Refining a nanobody against an orphan protein from Shewanella

The surface this nanobody covers is part greasy and part charged. On the target, a Shewanella orphan protein or possibly one domain of it, a helical stretch presents tyrosine and leucine alongside arginine and glutamate. A neighboring loop and a helix near the N-terminus complete the patch. Structures and outcomes here are all computed, with binding judged from predicted interfaces and never measured.

The target sequence is MNEQQMQLTLLARLEPGCLGPDGLSHIAAFCALAQRSVQALAPGVCQWRLEPRLDKTLPELEFSIANRQLSREQADRYLELFDLEIDSLEERFHTKIAQLINQFLARQG

The starting nanobody is EVQLVESGGGVVQPGGSLRLSCVASRIGYILEMVAWYRQTPGNQRDWLATILTGANTVYADSVKGRFTVSRDNAKNTVYLQMNSLRPEDTALYYCRDVLANYWGQGTLVTVSS

The predicted pose of the binder on its target:
């Protein structure tokens, strides 16, 4: 049975500033909640990890399979096997994240 | 540059079996994520199956139950076992190192009715 270990892991790092001036105090909890919401993007093929981007030298998006780090081009070639494209998938991710950020900001008033 | 080399193609009757092999042209090159494809004239290459170094596999619905991909790490060789062959399986078969994006030249499989 060929299953879960074939998933592409996408590690996305979110800037605390996207949540406003107090973003640093909220970003970890936001990432945890957002991570659950974005798992619906390419289910069975992708596994999403979200964390705060606290070190600006770290990339905003990293890719891996079975603990092996992949370049963006390699990740795209893996996604091609499932009729997916990395640019389209990333666009859907950012759209979803923007919606969640807007909901957070609306609660702040 | 590395080139993959397929072998084992040939002519077989419907219902028959063939085993294809995939090796790398360069000694010491380790095959990792290898996918099999096939192509008929005038059409795109169709993905069939993929295998990782750890023998994890995934198959296209069109070939599940008839085709099996496997590997022999000691020989650094990936195989495609094709059973219950049908005339529509006639195609040029390729292996690809997916992550490095190296392709073979293809091996022809003909299933004559």
């Amino acid at each position: 049975m060929n299953e879960q270990q074939m998933q592409l892991t996408l590690l996305a790092r979110l800037e605390p500033g996207c949540l406003g001036p107090d973003g640093l105090s909220h970003i970890a909890a936001f990432c945890a909640l957002a991570q659950r919401s974005v798992q619906a993007l390419a289910p069975g093929v992708c596994q999403w990890r979200l964390e705060p981007r606290l070190d600006k030298t770290l990339p905003e998006l990293e890719f891996s399979i079975a603990n092996r780090q992949l370049s963006r081009e390699q990740a795209d070639r893996y996604l091609e096997l499932f009729d997916l494209e990395i640019d389209s998938l990333e666009e859907r991710f950012h759209t979803k994240i923007a919606q969640l950020i807007n909901q957070f900001l609306a609660r702040q008033g | 540059e590395v080139q993959l080399v397929e072998s084992g193609g040939g002519v077989v009757q419907p219902g028959g079996s063939l085993r294809l092999s995939c090796v790398a042209s360069r000694i010491g090159y380790i095959l990792e994520m290898v996918a099999w494809y096939r192509q008929t004239p005038g059409n795109q290459r169709d993905w069939l199956a993929t295998i990782l170094t750890g023998a994890n596999t995934v198959y296209a619905d069109s070939v599940k139950g008839r085709f099996t991909v496997s590997r022999d790490n000691a020989k650094n060789t990936v195989y495609l076992q094709m059973n219950s062959l049908r005339p529509e399986d006639t195609a040029l078969y390729y292996c690809r190192d997916v992550l490095a994006n190296y392709w073979g030249q293809g091996t022809l499989v003909t299933v004559s009715s």

Residues are numbered sequentially along each chain, without an antibody numbering scheme. At the outset, the binder's CDR1 reaches target R68 and Y78, its CDR2 meets target Q5, M6 and L81, and its CDR3 gathers around target R77. Framework residue W47 also rests against target L81. Each candidate makes one substitution in the incumbent, the best design so far.

The first candidate changes L to I at position 99, and predicted affinity is compromised. In CDR3, L99 lies against target L70 and Q74 while its backbone hydrogen bonds to target R77. Isoleucine is just as greasy but branches closer to the backbone. The variant cannot be placed reliably on the target, which suggests that shape matters here.

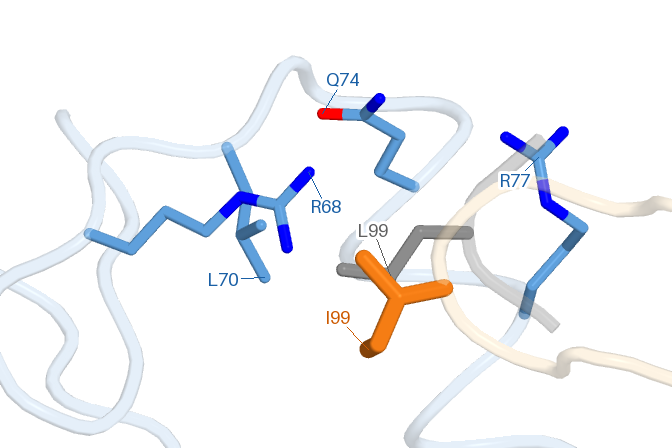
L to I at position 99 near target R68, L70, Q74 and R77, with the old side chain gray, the new one orange and target residues blue. Only one of the repeated predictions is pictured each time, with dashes for its possible hydrogen bonds; the discussion ignores those that don't recur across predictions.

With V to D at position 98, modelled binding is inferior to the incumbent's. V98 touches target R77 and makes a backbone hydrogen bond to it. Aspartate might seem a natural partner for arginine, but no dependable binding arrangement emerges. Burying a charge near target Y78 and L81 may cost more than a salt bridge could repay.

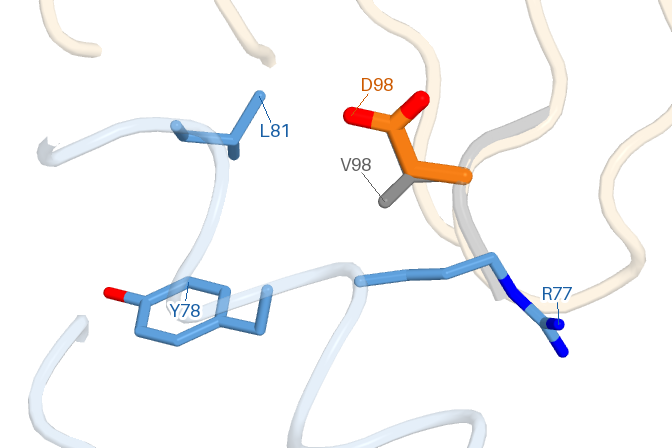
V to D at position 98, laid onto the earlier design's pose, with target R77, Y78 and L81.

A candidate with L to Q at position 99 trails the incumbent in predicted binding. Glutamine puts a polar amide where leucine meets target L70 and Q74, and the placement of the binder becomes uncertain. Giving up that nonpolar contact is a plausible cause.

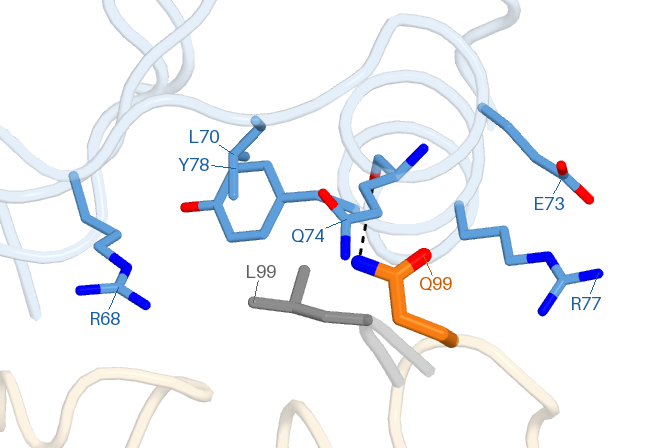
L to Q at position 99, with target R68, L70, E73, Q74, R77 and Y78.

Changing E to L at position 32 decreases the expected affinity. This CDR1 glutamate forms a salt bridge with R68 in the target's loop. Leucine has no charge to offer the arginine, and the prediction no longer settles on a complex.

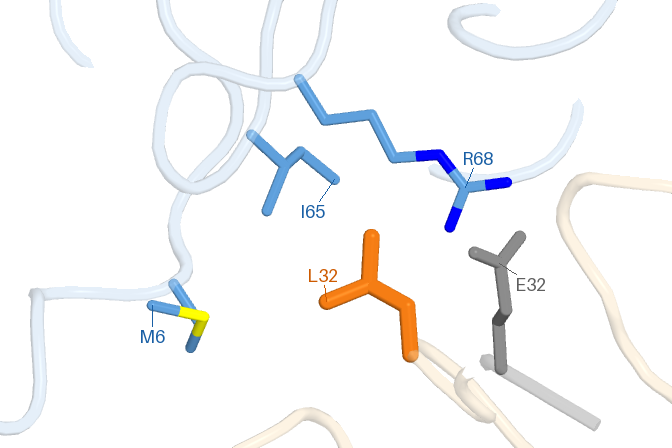
E to L at position 32, with target M6, I65 and R68.

For A to V at position 100, computed affinity suffers. The binder's A100 only grazes target R77, and with valine there is no trustworthy model of the interface. So light a contact explains little, though a branched side chain could disturb the CDR3 backbone.

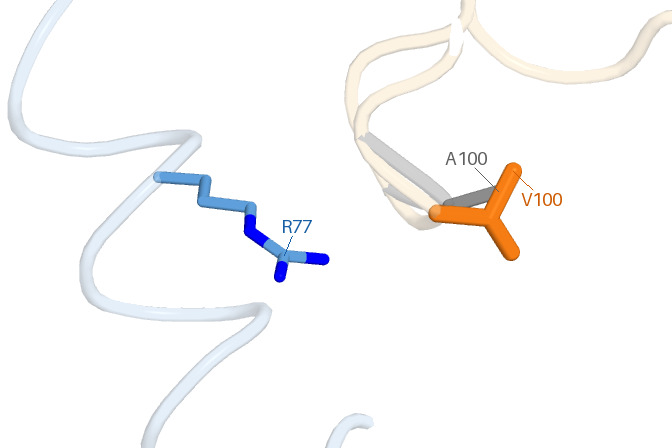
A to V at position 100, with target R77.

Set against the incumbent, R to L at position 96 is predicted to bind less well. The binder's R96 forms a salt bridge with target E80 but also sits near the like charge of target R77. Leucine removes attraction and repulsion together, leaving the docking in doubt. The salt bridge seems worth its awkward neighbor.

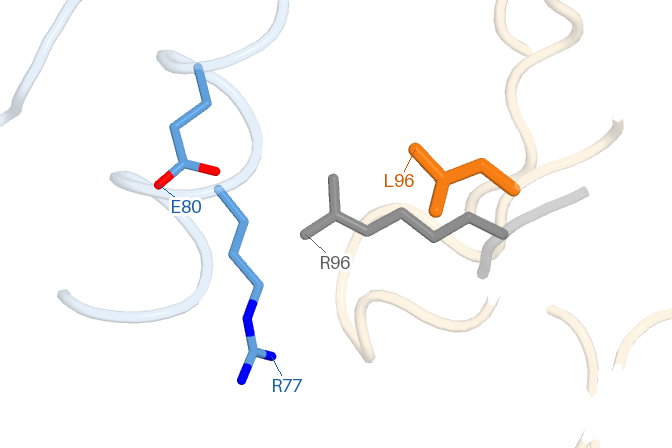
R to L at position 96, with target R77 and E80.

Modelled binding with V to E at position 98 falls behind the incumbent's. Glutamate reaches farther than aspartate, yet it too yields no convincing complex in place of valine's contacts with target R77. The two acids together suggest that negative charge is unwelcome at this position.

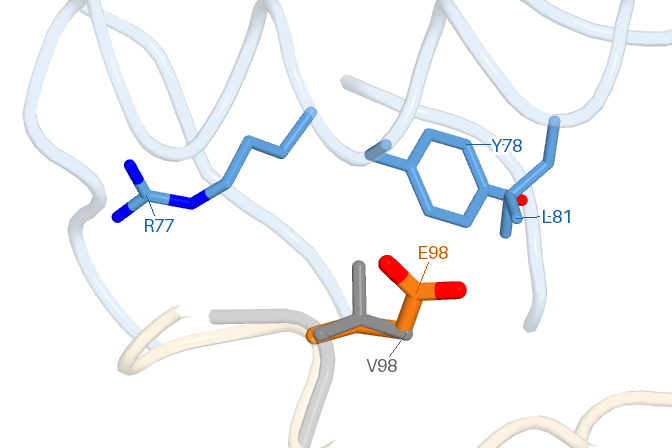
V to E at position 98, laid onto the earlier design's pose, with target R77, Y78 and L81.

Substituting E to N at position 32 lowers predicted affinity. Asparagine is polar, but it is shorter than glutamate and cannot make the salt bridge to target R68. The binder's position is again unresolved. Since neither neutral replacement serves, the charge is probably what counts.

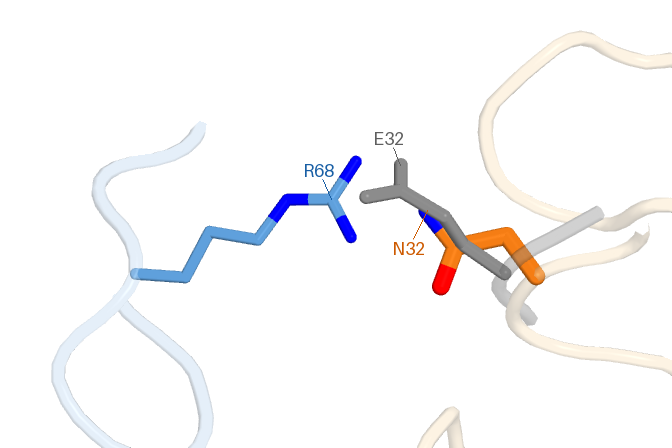
E to N at position 32, with target R68.

With T to G at position 50, expected affinity is essentially unaltered. In CDR2, T50 touches target L81, whereas glycine makes no lasting contact and the binder shifts. Binder L52 and N56 lose their packing against target M6, while binder M33 picks up target L81 and binder L99 gains a backbone hydrogen bond to target Q74. These changes may roughly cancel. The starting design remains the incumbent.

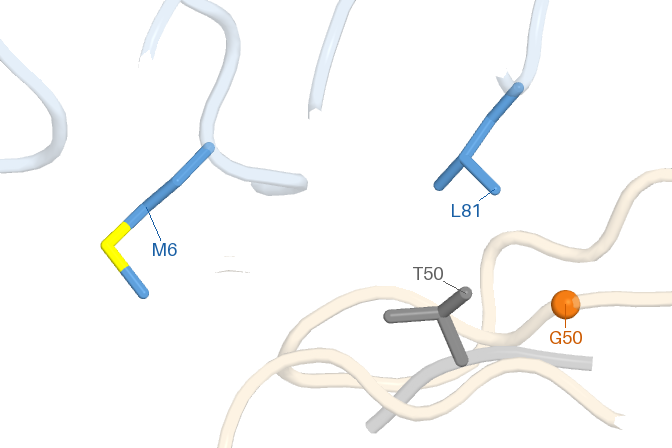
T to G at position 50, with target M6 and L81.

The candidate carrying V to L at position 58 proves superior in modelled binding. Valine at this CDR2 position touches target M6, and the longer leucine instead reaches target F82. Setting a hydrocarbon side chain against an aromatic ring shields both from water, which likely explains the gain. L58 is carried forward in the new incumbent.

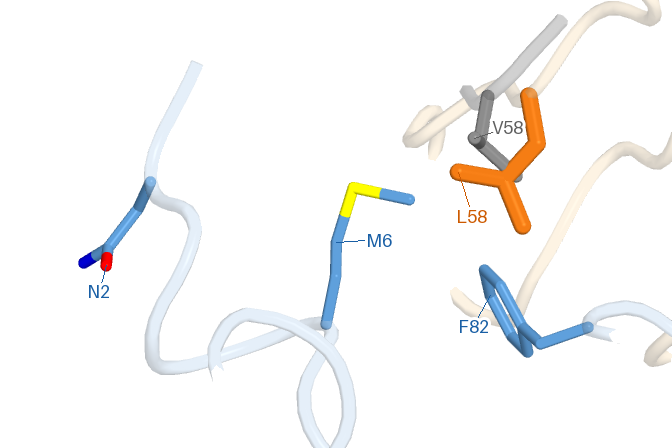
V to L at position 58, with target N2, M6 and F82.

Predicted binding with T to F at position 50 surpasses that incumbent's. Where threonine touches only target L81, the phenylalanine ring spans target M6, Y78 and L81, although binder M33 loses its contact with Y78. Read alongside the glycine result, this suggests that threonine leaves a hydrophobic space underused. F50 joins L58 in the incumbent.

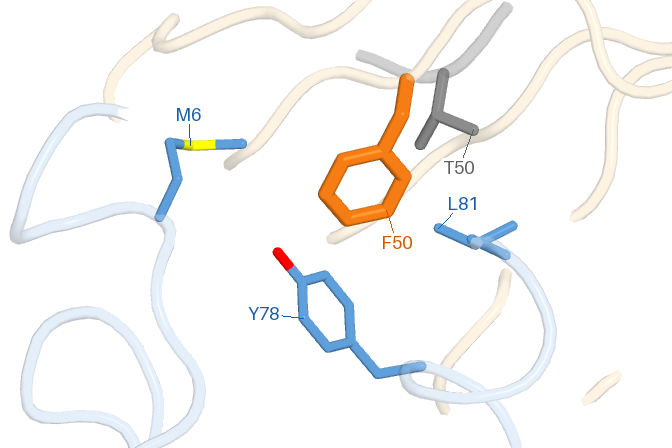
T to F at position 50, with target M6, Y78 and L81.

On this background, L to I at position 99 reduces computed affinity. This time the complex is well defined, and isoleucine keeps leucine's contacts with target L70 and Q74 and the backbone hydrogen bond to target R77. The contacts do not explain the loss, but leucine is now preferred in both settings.

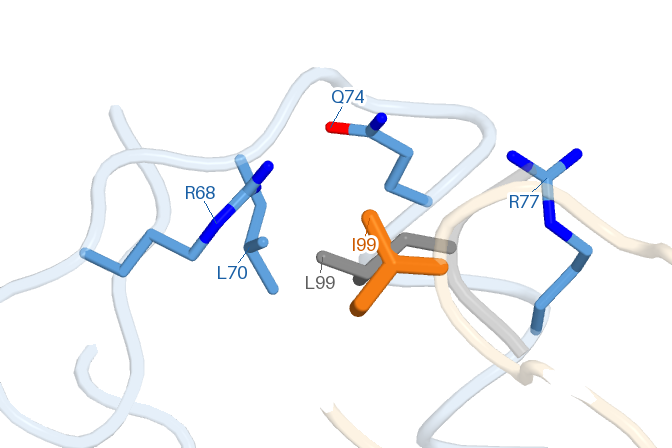
L to I at position 99, with target R68, L70, Q74 and R77.

For L to P at position 52, predicted affinity is compromised. Both side chains touch target M6, but with proline the binder shifts and its V98 comes against target L81. Proline restricts the backbone and lacks an amide hydrogen, so it may reshape CDR2 in a way the added contact cannot offset.

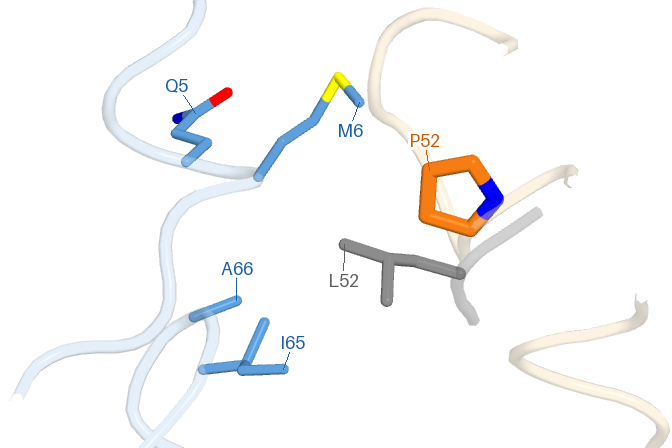
L to P at position 52, with target Q5, M6, I65 and A66.

Compared with the incumbent, R to E at position 96 is far inferior in modelled binding. Reversing the charge could in principle attract target R77, but it also replaces the salt bridge to target E80 with a pairing of acids. No credible complex is found. As with leucine at this position, the inference is that E80 needs its positive partner.

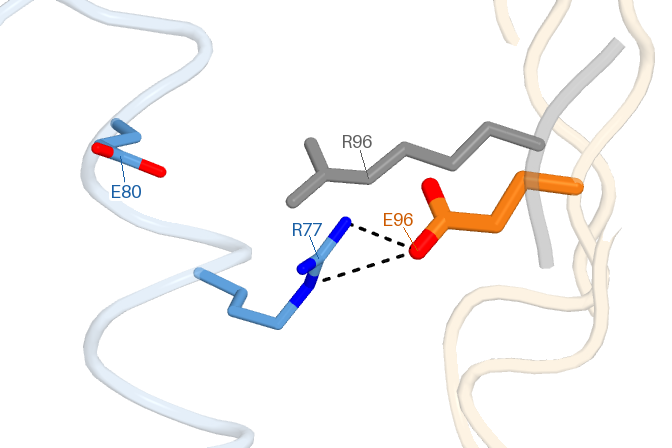
R to E at position 96, with target R77 and E80.

Expected binding with L to I at position 58 resembles the incumbent's. With F50 in place, L58 touches both target M6 and F82, and isoleucine does the same. This position appears to care more about hydrophobic bulk than about branching. Leucine stays.

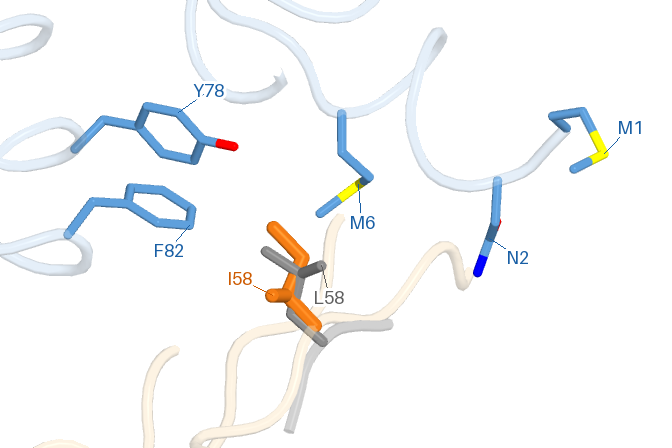
L to I at position 58, with target M1, N2, M6, Y78 and F82.

Changing V to L at position 98 greatly increases predicted affinity. The backbone hydrogen bond to target R77 survives, while the side chain trades its contact with R77 for one with target L81. Elsewhere, binder M33 gains target L70, binder L58 gains target Y78, and binder R96 now lies against target R77. Leucine seems to reach the greasy surface and seat the whole interface more snugly, which fits the poor showing of the acids here. The substitution is kept.

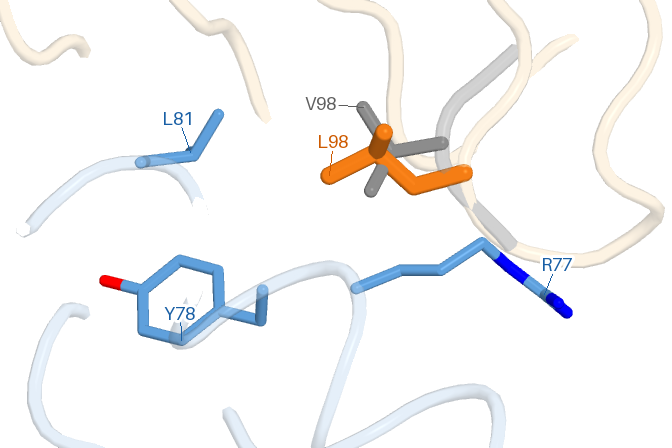
V to L at position 98, with target R77, Y78 and L81.

The best design overall combines V to L at position 58, T to F at position 50 and V to L at position 98. Its interface is modelled with confidence, and it is predicted to bind far better than the starting nanobody.

Its sequence is EVQLVESGGGVVQPGGSLRLSCVASRIGYILEMVAWYRQTPGNQRDWLAFILTGANTLYADSVKGRFTVSRDNAKNTVYLQMNSLRPEDTALYYCRDLLANYWGQGTLVTVSS

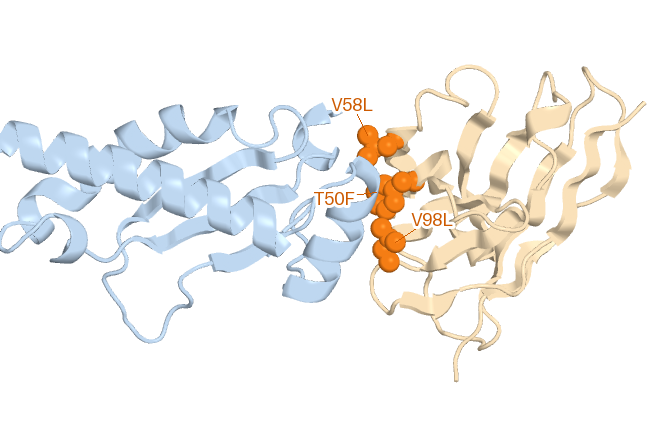
The final complex, with the target pale blue, the binder pale orange and the side chains that differ from the start as orange spheres.

What the predictions favor against this target is fuller coverage of the hydrophobic patch formed by its M6, Y78, L81 and F82. On the binder, that means a large aromatic ring at position 50, leucine or isoleucine at 58, and leucine at 98. They also favor keeping the binder's salt bridges, E32 to target R68 and R96 to target E80, along with the backbone hydrogen bonds from positions 98 and 99 to target R77.

They argue against placing acids at binder positions 96 or 98 merely because target R77 is close, and against neutralizing either salt bridge. Proline at 52, valine at 100, and isoleucine or glutamine at 99 are also disfavored, so the predictions support leaving L52, L99 and A100 as they are.